Researcher: The target is the TraK protein of Candidatus Regiella insecticola, possibly just one domain of it: MPESYAQADLTQSHASAPTGLTMTAEQAWVGDALRVIRYQVRNPNAYSVRVTEPDFWQPGIRAVMFTQPVKHLLPGATLSLYITTGRE

The starting binder is a nanobody, numbered sequentially along its chain rather than by an antibody scheme: QVQLQESGGGLVQAGGSLRLSCAASGNIFSIDDMGWYRQAPGKEREFVAGIVDDDTEYADSVKGRFTISRDNAKNTVYLQMNSLKPEDTAVYYCAAIRRSRRKSYWGQGTQVTVSS

In silico complex, binder last:
């Protein structure tokens, strides 16, 4: 994580998962210009779901970064990702 | 159409290692992904590890301790389990997944018991 960022309250998280996946905010950090939130995404379906970083884009998001290269989530599998937004 | 056979389970002391194997047979050319799941008594089946294309996926609880690998020549997937904990005690199931039909195939399971 960016070590110059202070930890922040999760009540400001606005990201949502693509349909069919669940997404949980785990930790947030706030710097001078940016907010970074780590999410865990889980596939609750009985089938594999294709995932790419663009699937998580919404207006106001500046970056989406998977913690590892993942193209499909197997049933029950999870993925951690970071979403960067502006401070506001 | 797809048969999966797990092996390699057993009783092991905490801190020990086991290697599970899953041999696939039948109409296997249409299988996209393979993985390992486990179910402890009274709990829901949970994802452990998987191979998706050339990438691997792991549950957080096993990262750094378990390694999944594949031998394509033998149509076999392995789960190397190191630094085992009593919490790893479960029946381990192999699964094979055909994405295009949202179809999955499951083995019979192999018991892993980790004593403290």
């Amino acid at each position: 994580m960016p070590e110059s960022y202070a930890q922040a309250d999760l009540t400001q998280s606005h990201a949502s998962a693509p349909t069919g996946l669940t997404m949980t905010a785990e930790q947030a950090w706030v710097g001078d210009a940016l907010r970074v939130i780590r999410y865990q995404v889980r596939n609750p379906n009985a089938y594999s779901v294709r995932v790419t970083e663009p699937d998580f884009w919404q207006p106001g998001i500046r970056a989406v970064m998977f913690t590892q290269p993942v193209k499909h989530l197997l049933p029950g599998a999870t993925l951690s990702l970071y979403i960067t937004t502006g401070r506001e | 159409q797809v048969q999966l056979q797990e092996s390699g389970g057993g009783l092991v002391q905490a801190g020990g290692s086991l290697r599970l194997s899953c041999a696939a047979s039948g109409n296997i050319f249409s299988i996209d992904d393979m993985g390992w799941y486990r179910q402890a008594p009274g709990k829901e089946r949970e994802f452990v590890a998987g191979i998706v294309d050339d990438d691997t996926e792991y549950a957080d609880s096993v990262k750094g301790r378990f390694t999944i690998s594949r031998d394509n020549a033998k149509n076999t997937v392995y789960l190397q389990m190191n630094s085992l904990k009593p919490e790893d005690t479960a029946v381990y199931y192999c699964a094979a997944i055909r994405r295009s039909r949202r179809k999955s195939y499951w083995g019979q399971g192999t018991q892993v018991t980790v004593s403290s």

Where does it sit?

Modeller: Mainly on the target's loop around H72, L74 and P75, the strand that follows, and a neighbouring loop bearing Y47 and S48. The binder's framework residues Y37 and F47 cover the stretch from L74 to A77, D60 hydrogen-bonds to target Q40, and all three CDR loops contribute. These structures and their effects on binding are computed, with no experimental test. Each mutant is compared with the reference, the best design so far.

Researcher: Binder R99, in CDR3, rests against target H72. What happens to binding if we go with R99V?

Modeller: It is predicted to weaken. Valine loses H72 and only grazes target S48, probably because it lacks arginine's reach.

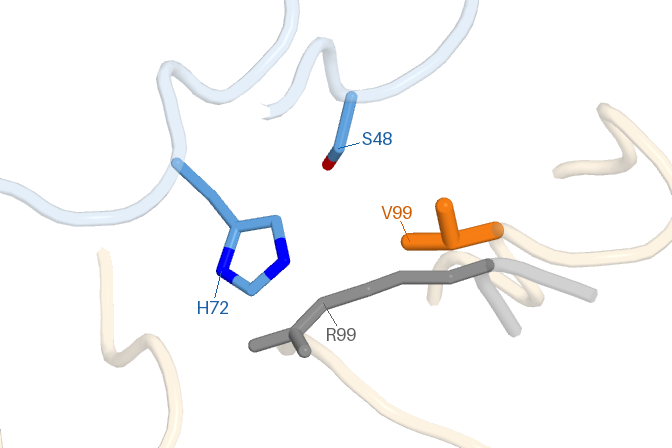
R99V beside target S48 and H72, with the old side chain gray, the new one orange and target residues blue. Only one of the repeated predictions is pictured each time, with dashes for its possible hydrogen bonds; the description keeps to bonds found in a majority of the models.

Researcher: S104 in CDR3 brushes target A46. True or false: relative to the reference, S104Y would favor binding.

Modeller: False; it is expected to disfavor binding. The mutant has no reliable modelled placement, so any explanation, such as the ring crowding that loop, is a guess.

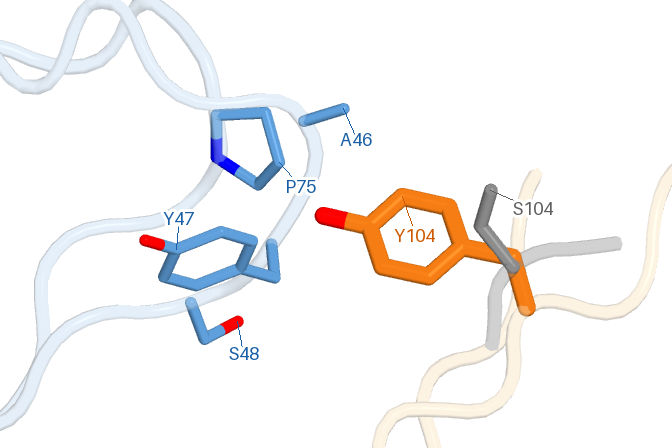
S104Y with target A46, Y47, S48 and P75.

Researcher: Back to R99 and its contact with target H72. Does R99Y confer improved recognition?

Modeller: No, predicted recognition worsens. Tyrosine lies against both H72 and S48, so reach alone is not enough. Arginine's charge or shape may matter too.

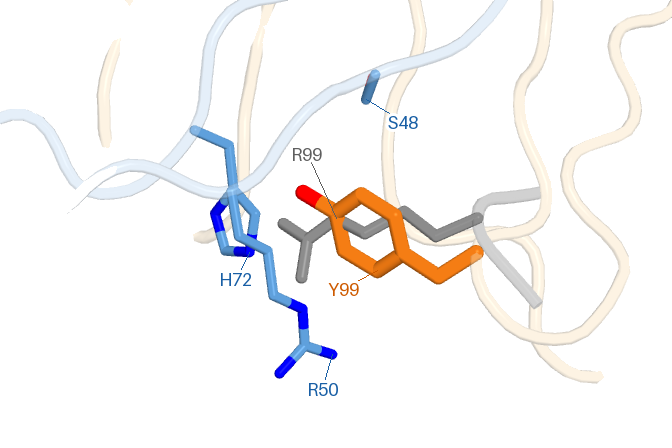
R99Y with target S48, R50 and H72.

Researcher: If R99K went in, putting another positive side chain where arginine meets H72, would the complex be more or less stable?

Modeller: Less stable, by prediction. Lysine makes no lasting contact, although the backbone of binder Y58 gains a hydrogen bond to target Q68. Charge alone seems insufficient; arginine's flat guanidinium group may suit the histidine ring better.

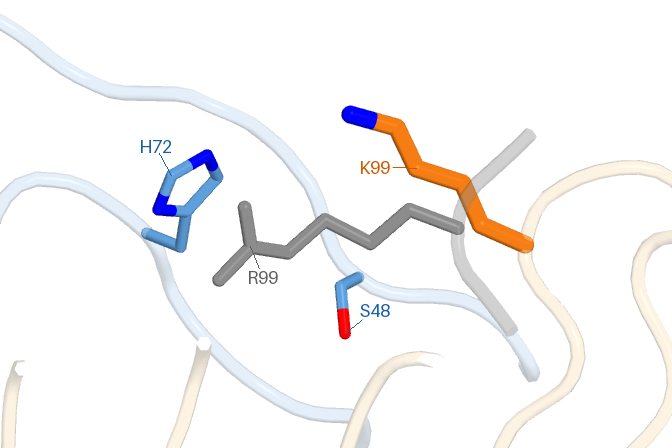
R99K with target S48 and H72.

Researcher: R102 in CDR3 leans on target Y47. What happens to binding with R102I?

Modeller: Predicted binding is roughly unchanged, so we keep arginine. Isoleucine leaves Y47, but binder I97 and R101 now meet it, and R98 forms a backbone-to-backbone hydrogen bond with target S48. The rest of the loop appears to compensate.

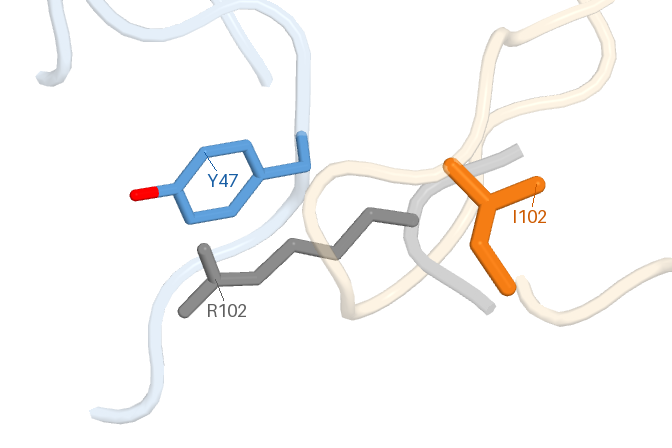
R102I with target Y47.

Researcher: G50 in CDR2 just grazes target L74. True or false: G50S would favor binding.

Modeller: False; the prediction is unfavorable, and the complex has no dependable pose. Even a small side chain may be awkward next to L74, but that remains uncertain.

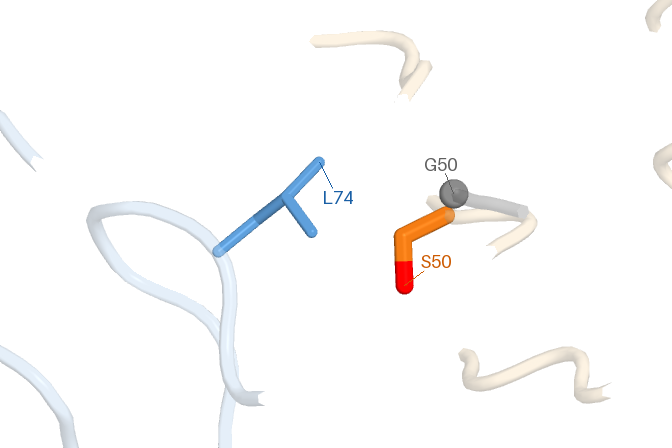
G50S with target L74.

Researcher: Does R99G, which removes the side chain resting on target H72, improve recognition?

Modeller: No, modelled recognition worsens. Glycine has no stable contact with the target. Together with valine, tyrosine and lysine, this suggests that arginine's combination of length, flat tip and charge is useful here.

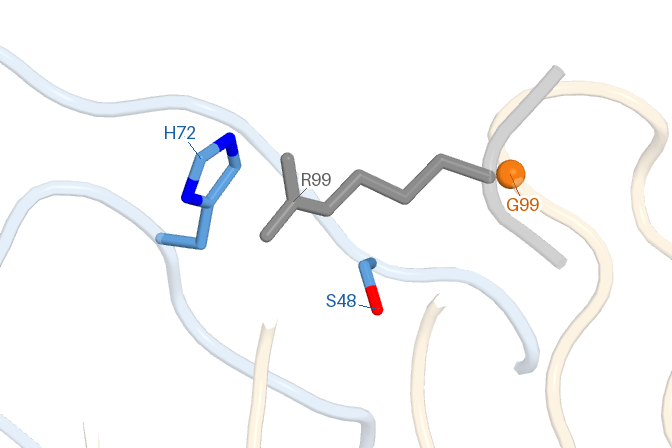
R99G with target S48 and H72.

Researcher: T56 in CDR2 lightly touches target Q68. With T56S, would the complex be more or less stable?

Modeller: About equally stable in the prediction, so threonine stays. Serine loses that faint contact, which presumably contributes little.

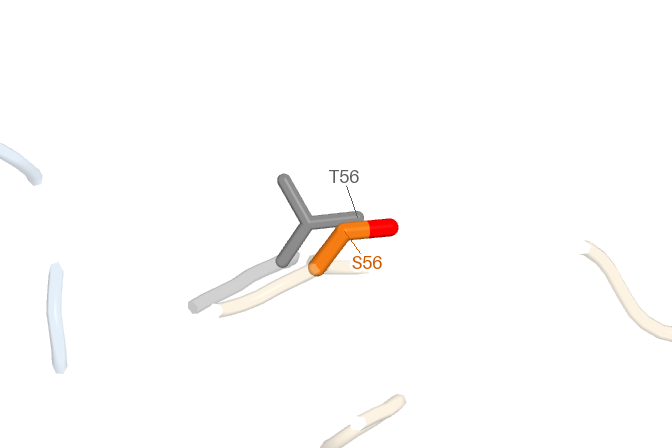
T56S, with no target residue near enough to draw.

Researcher: D33 in CDR1 hydrogen-bonds to target S48 and sits against L74. What happens if we go with D33W?

Modeller: Binding is expected to weaken. The nanobody adopts a different pose, with tryptophan against target A63, M65 and T84. The bulky ring probably cannot fit where aspartate does, and it cannot accept a hydrogen bond from S48 as a carboxylate can.

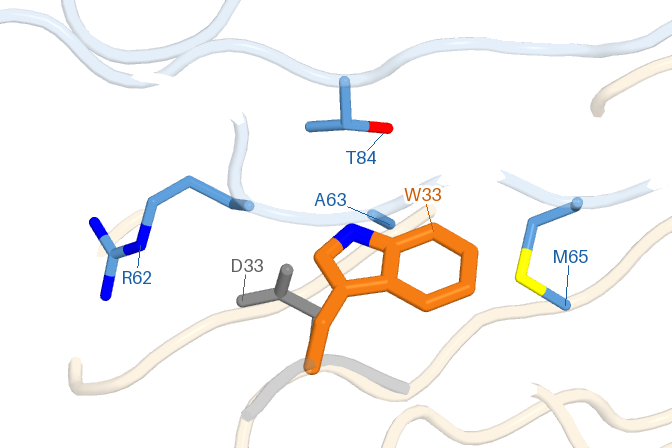
D33W with target R62, A63, M65 and T84, the old binder superimposed on the new pose.

Researcher: V52 in CDR2 presses against target H72 and L74. True or false: V52A would favor binding.

Modeller: True, as predicted, and this mutant becomes the reference. Alanine only skims those same residues. Less contact might seem a loss, but branched valine may crowd this spot, while a lone methyl lets the surfaces settle together.

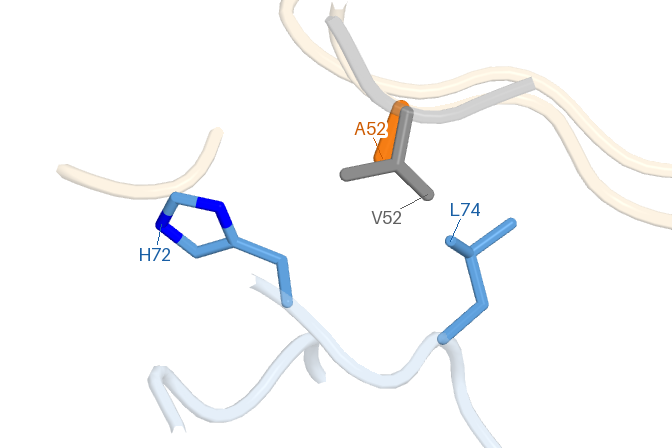
V52A with target H72 and L74.

Researcher: S30 in CDR1 has no consistent contact with the target. Does adding S30I improve recognition?

Modeller: Yes, predicted recognition improves, and the reference now carries S30I/V52A. Isoleucine makes no consistent contact either, but binder D55 gains a salt bridge with target K71. The effect may be indirect, through the arrangement of the loops; the contacts do not reveal how.

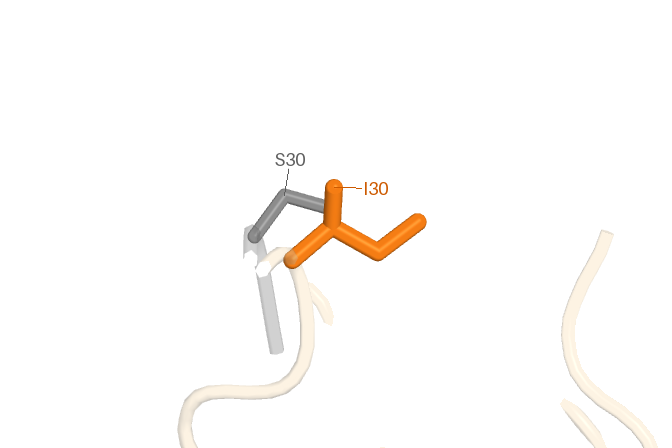
S30I, with no target residue within drawing range.

Researcher: E57 in CDR2 lies against target L73 and hydrogen-bonds to the L74 backbone. With E57L, would the complex be more or less stable?

Modeller: More stable, according to the model, making S30I/V52A/E57L the reference. Leucine trades those contacts for packing against target Q68, V70 and L79. Binder D55 also settles against V70, the Y58 backbone hydrogen-bonds to Q68, and D60 hydrogen-bonds to S80. V70 and L79 offer a greasy surface, and covering it with leucine plausibly pays more than a hydrogen bond from a charged group that must shed water.

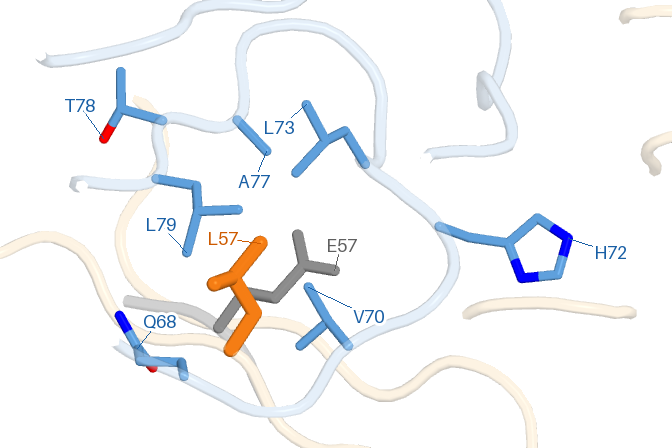
E57L with target residues including Q68, V70, L73 and L79.

Researcher: F29 in CDR1 makes no sustained target contact. What happens to binding with F29R?

Modeller: Nothing really, in the prediction, and we keep phenylalanine. Arginine also stays clear of the target, which probably explains why such a big chemical change matters so little.

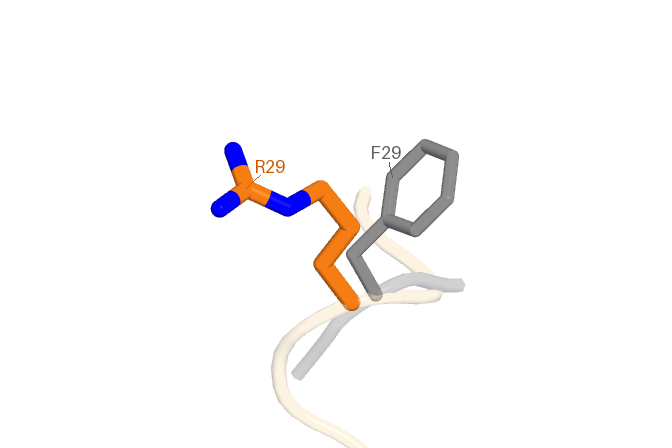
F29R, with no target residue close enough to show.

Researcher: R101 in CDR3 has no stable target contact in the reference. True or false: R101L would favor binding.

Modeller: False; computed binding is essentially unaffected, and the reference stands. Leucine finds no partner either, so the interface seems not to depend on this charge.

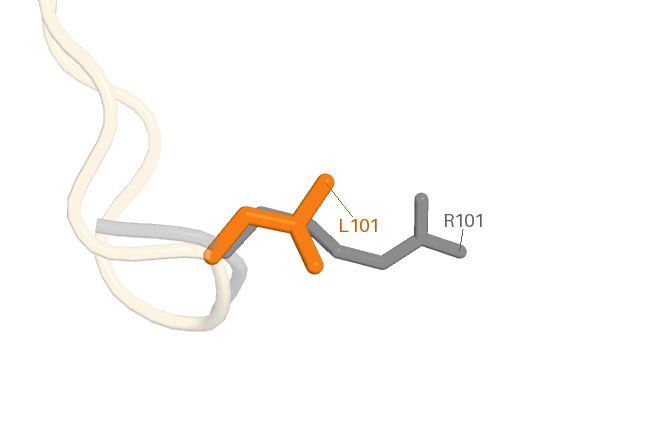
R101L, with no target residue near enough to appear.

Researcher: R98, also in CDR3, has no lasting hold on the target. Does R98S improve recognition?

Modeller: No; predicted recognition is about the same, so arginine remains. Serine does not engage the target. Binder I97 gains contact with L74, and S104 hydrogen-bonds to the A46 backbone, but these bring no clear net benefit.

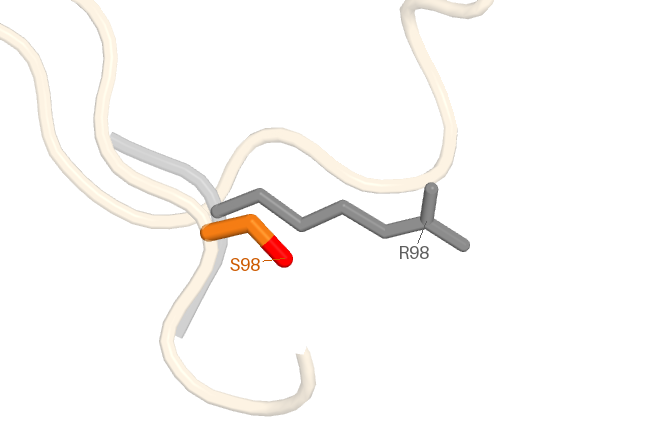
R98S, with no target residue in drawing range.

Researcher: G50 still barely reaches target L74. If G50Y went in, would the complex be more or less stable?

Modeller: The model says less stable. Tyrosine hydrogen-bonds to the target's H72 backbone and lies against L74 and A77, and binder I97 also reaches L74. However, D33 loses its bond to S48, and binder F47 loses L74 and G76. Since serine also fares worse, I infer that glycine leaves room for its neighbours to close on the target.

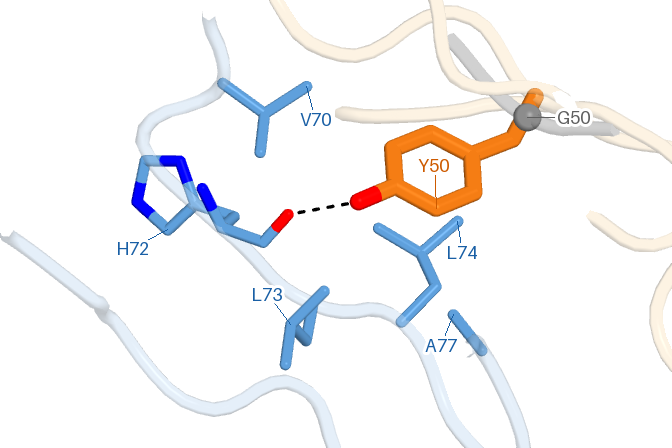
G50Y with target V70, H72, L73, L74 and A77.

Researcher: I28 in CDR1 makes no persistent target contact. What happens to binding with I28T?

Modeller: It is predicted to stay roughly level, so the edit is not kept. Threonine likewise remains off the target, which may be why its added polarity hardly registers.

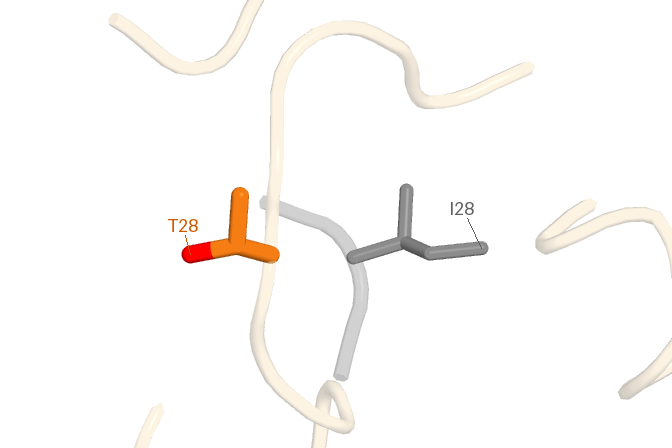
I28T, with the old binder superimposed on the new pose and no target residue close enough to draw.

Researcher: Which design is best overall?

Modeller: S30I/V52A/E57L, predicted to bind far better than the start, with a confidently modelled interface. Its sequence is: QVQLQESGGGLVQAGGSLRLSCAASGNIFIIDDMGWYRQAPGKEREFVAGIADDDTLYADSVKGRFTISRDNAKNTVYLQMNSLKPEDTAVYYCAAIRRSRRKSYWGQGTQVTVSS

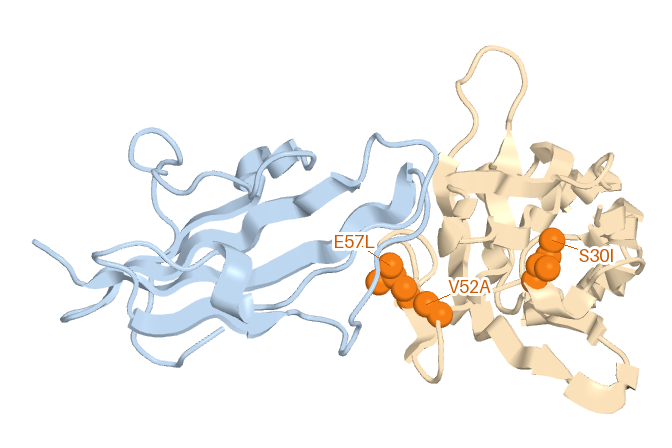
The final complex, with the target pale blue, the binder pale orange and side chains that differ from the start as orange spheres.

Researcher: What does this target want from a binder?

Modeller: The predictions favor a close fit around target H72, L74 and P75. Binder F47 covers L74, G76 and A77, while Y37 and I97 lie against P75, with Y37 also bonding to its backbone. Those binder positions go unvaried, so their role is read from the structure alone. Beside them, the predictions favor glycine at 50, small alanine at 52, aspartate at 33 to bond with target S48, and arginine at 99 against H72.

Toward target Q68, V70 and L79, they favor hydrophobic leucine at 57. It is flanked by binder D55 on V70, the Y58 backbone bonding to Q68, K63 meeting Q68 and the T67 backbone, and D60 bonding to S80, though D60 also sits near the like charge of target E26. Isoleucine at 30 helps in the models without a direct contact, while the edits at 28, 29, 56, 98, 101 and 102 make little difference.

The predictions argue against adding a side chain at 50, putting a bulky ring at 33 or 104, or replacing R99, even with lysine. New contacts are no guarantee of better predicted binding, especially when they displace existing ones.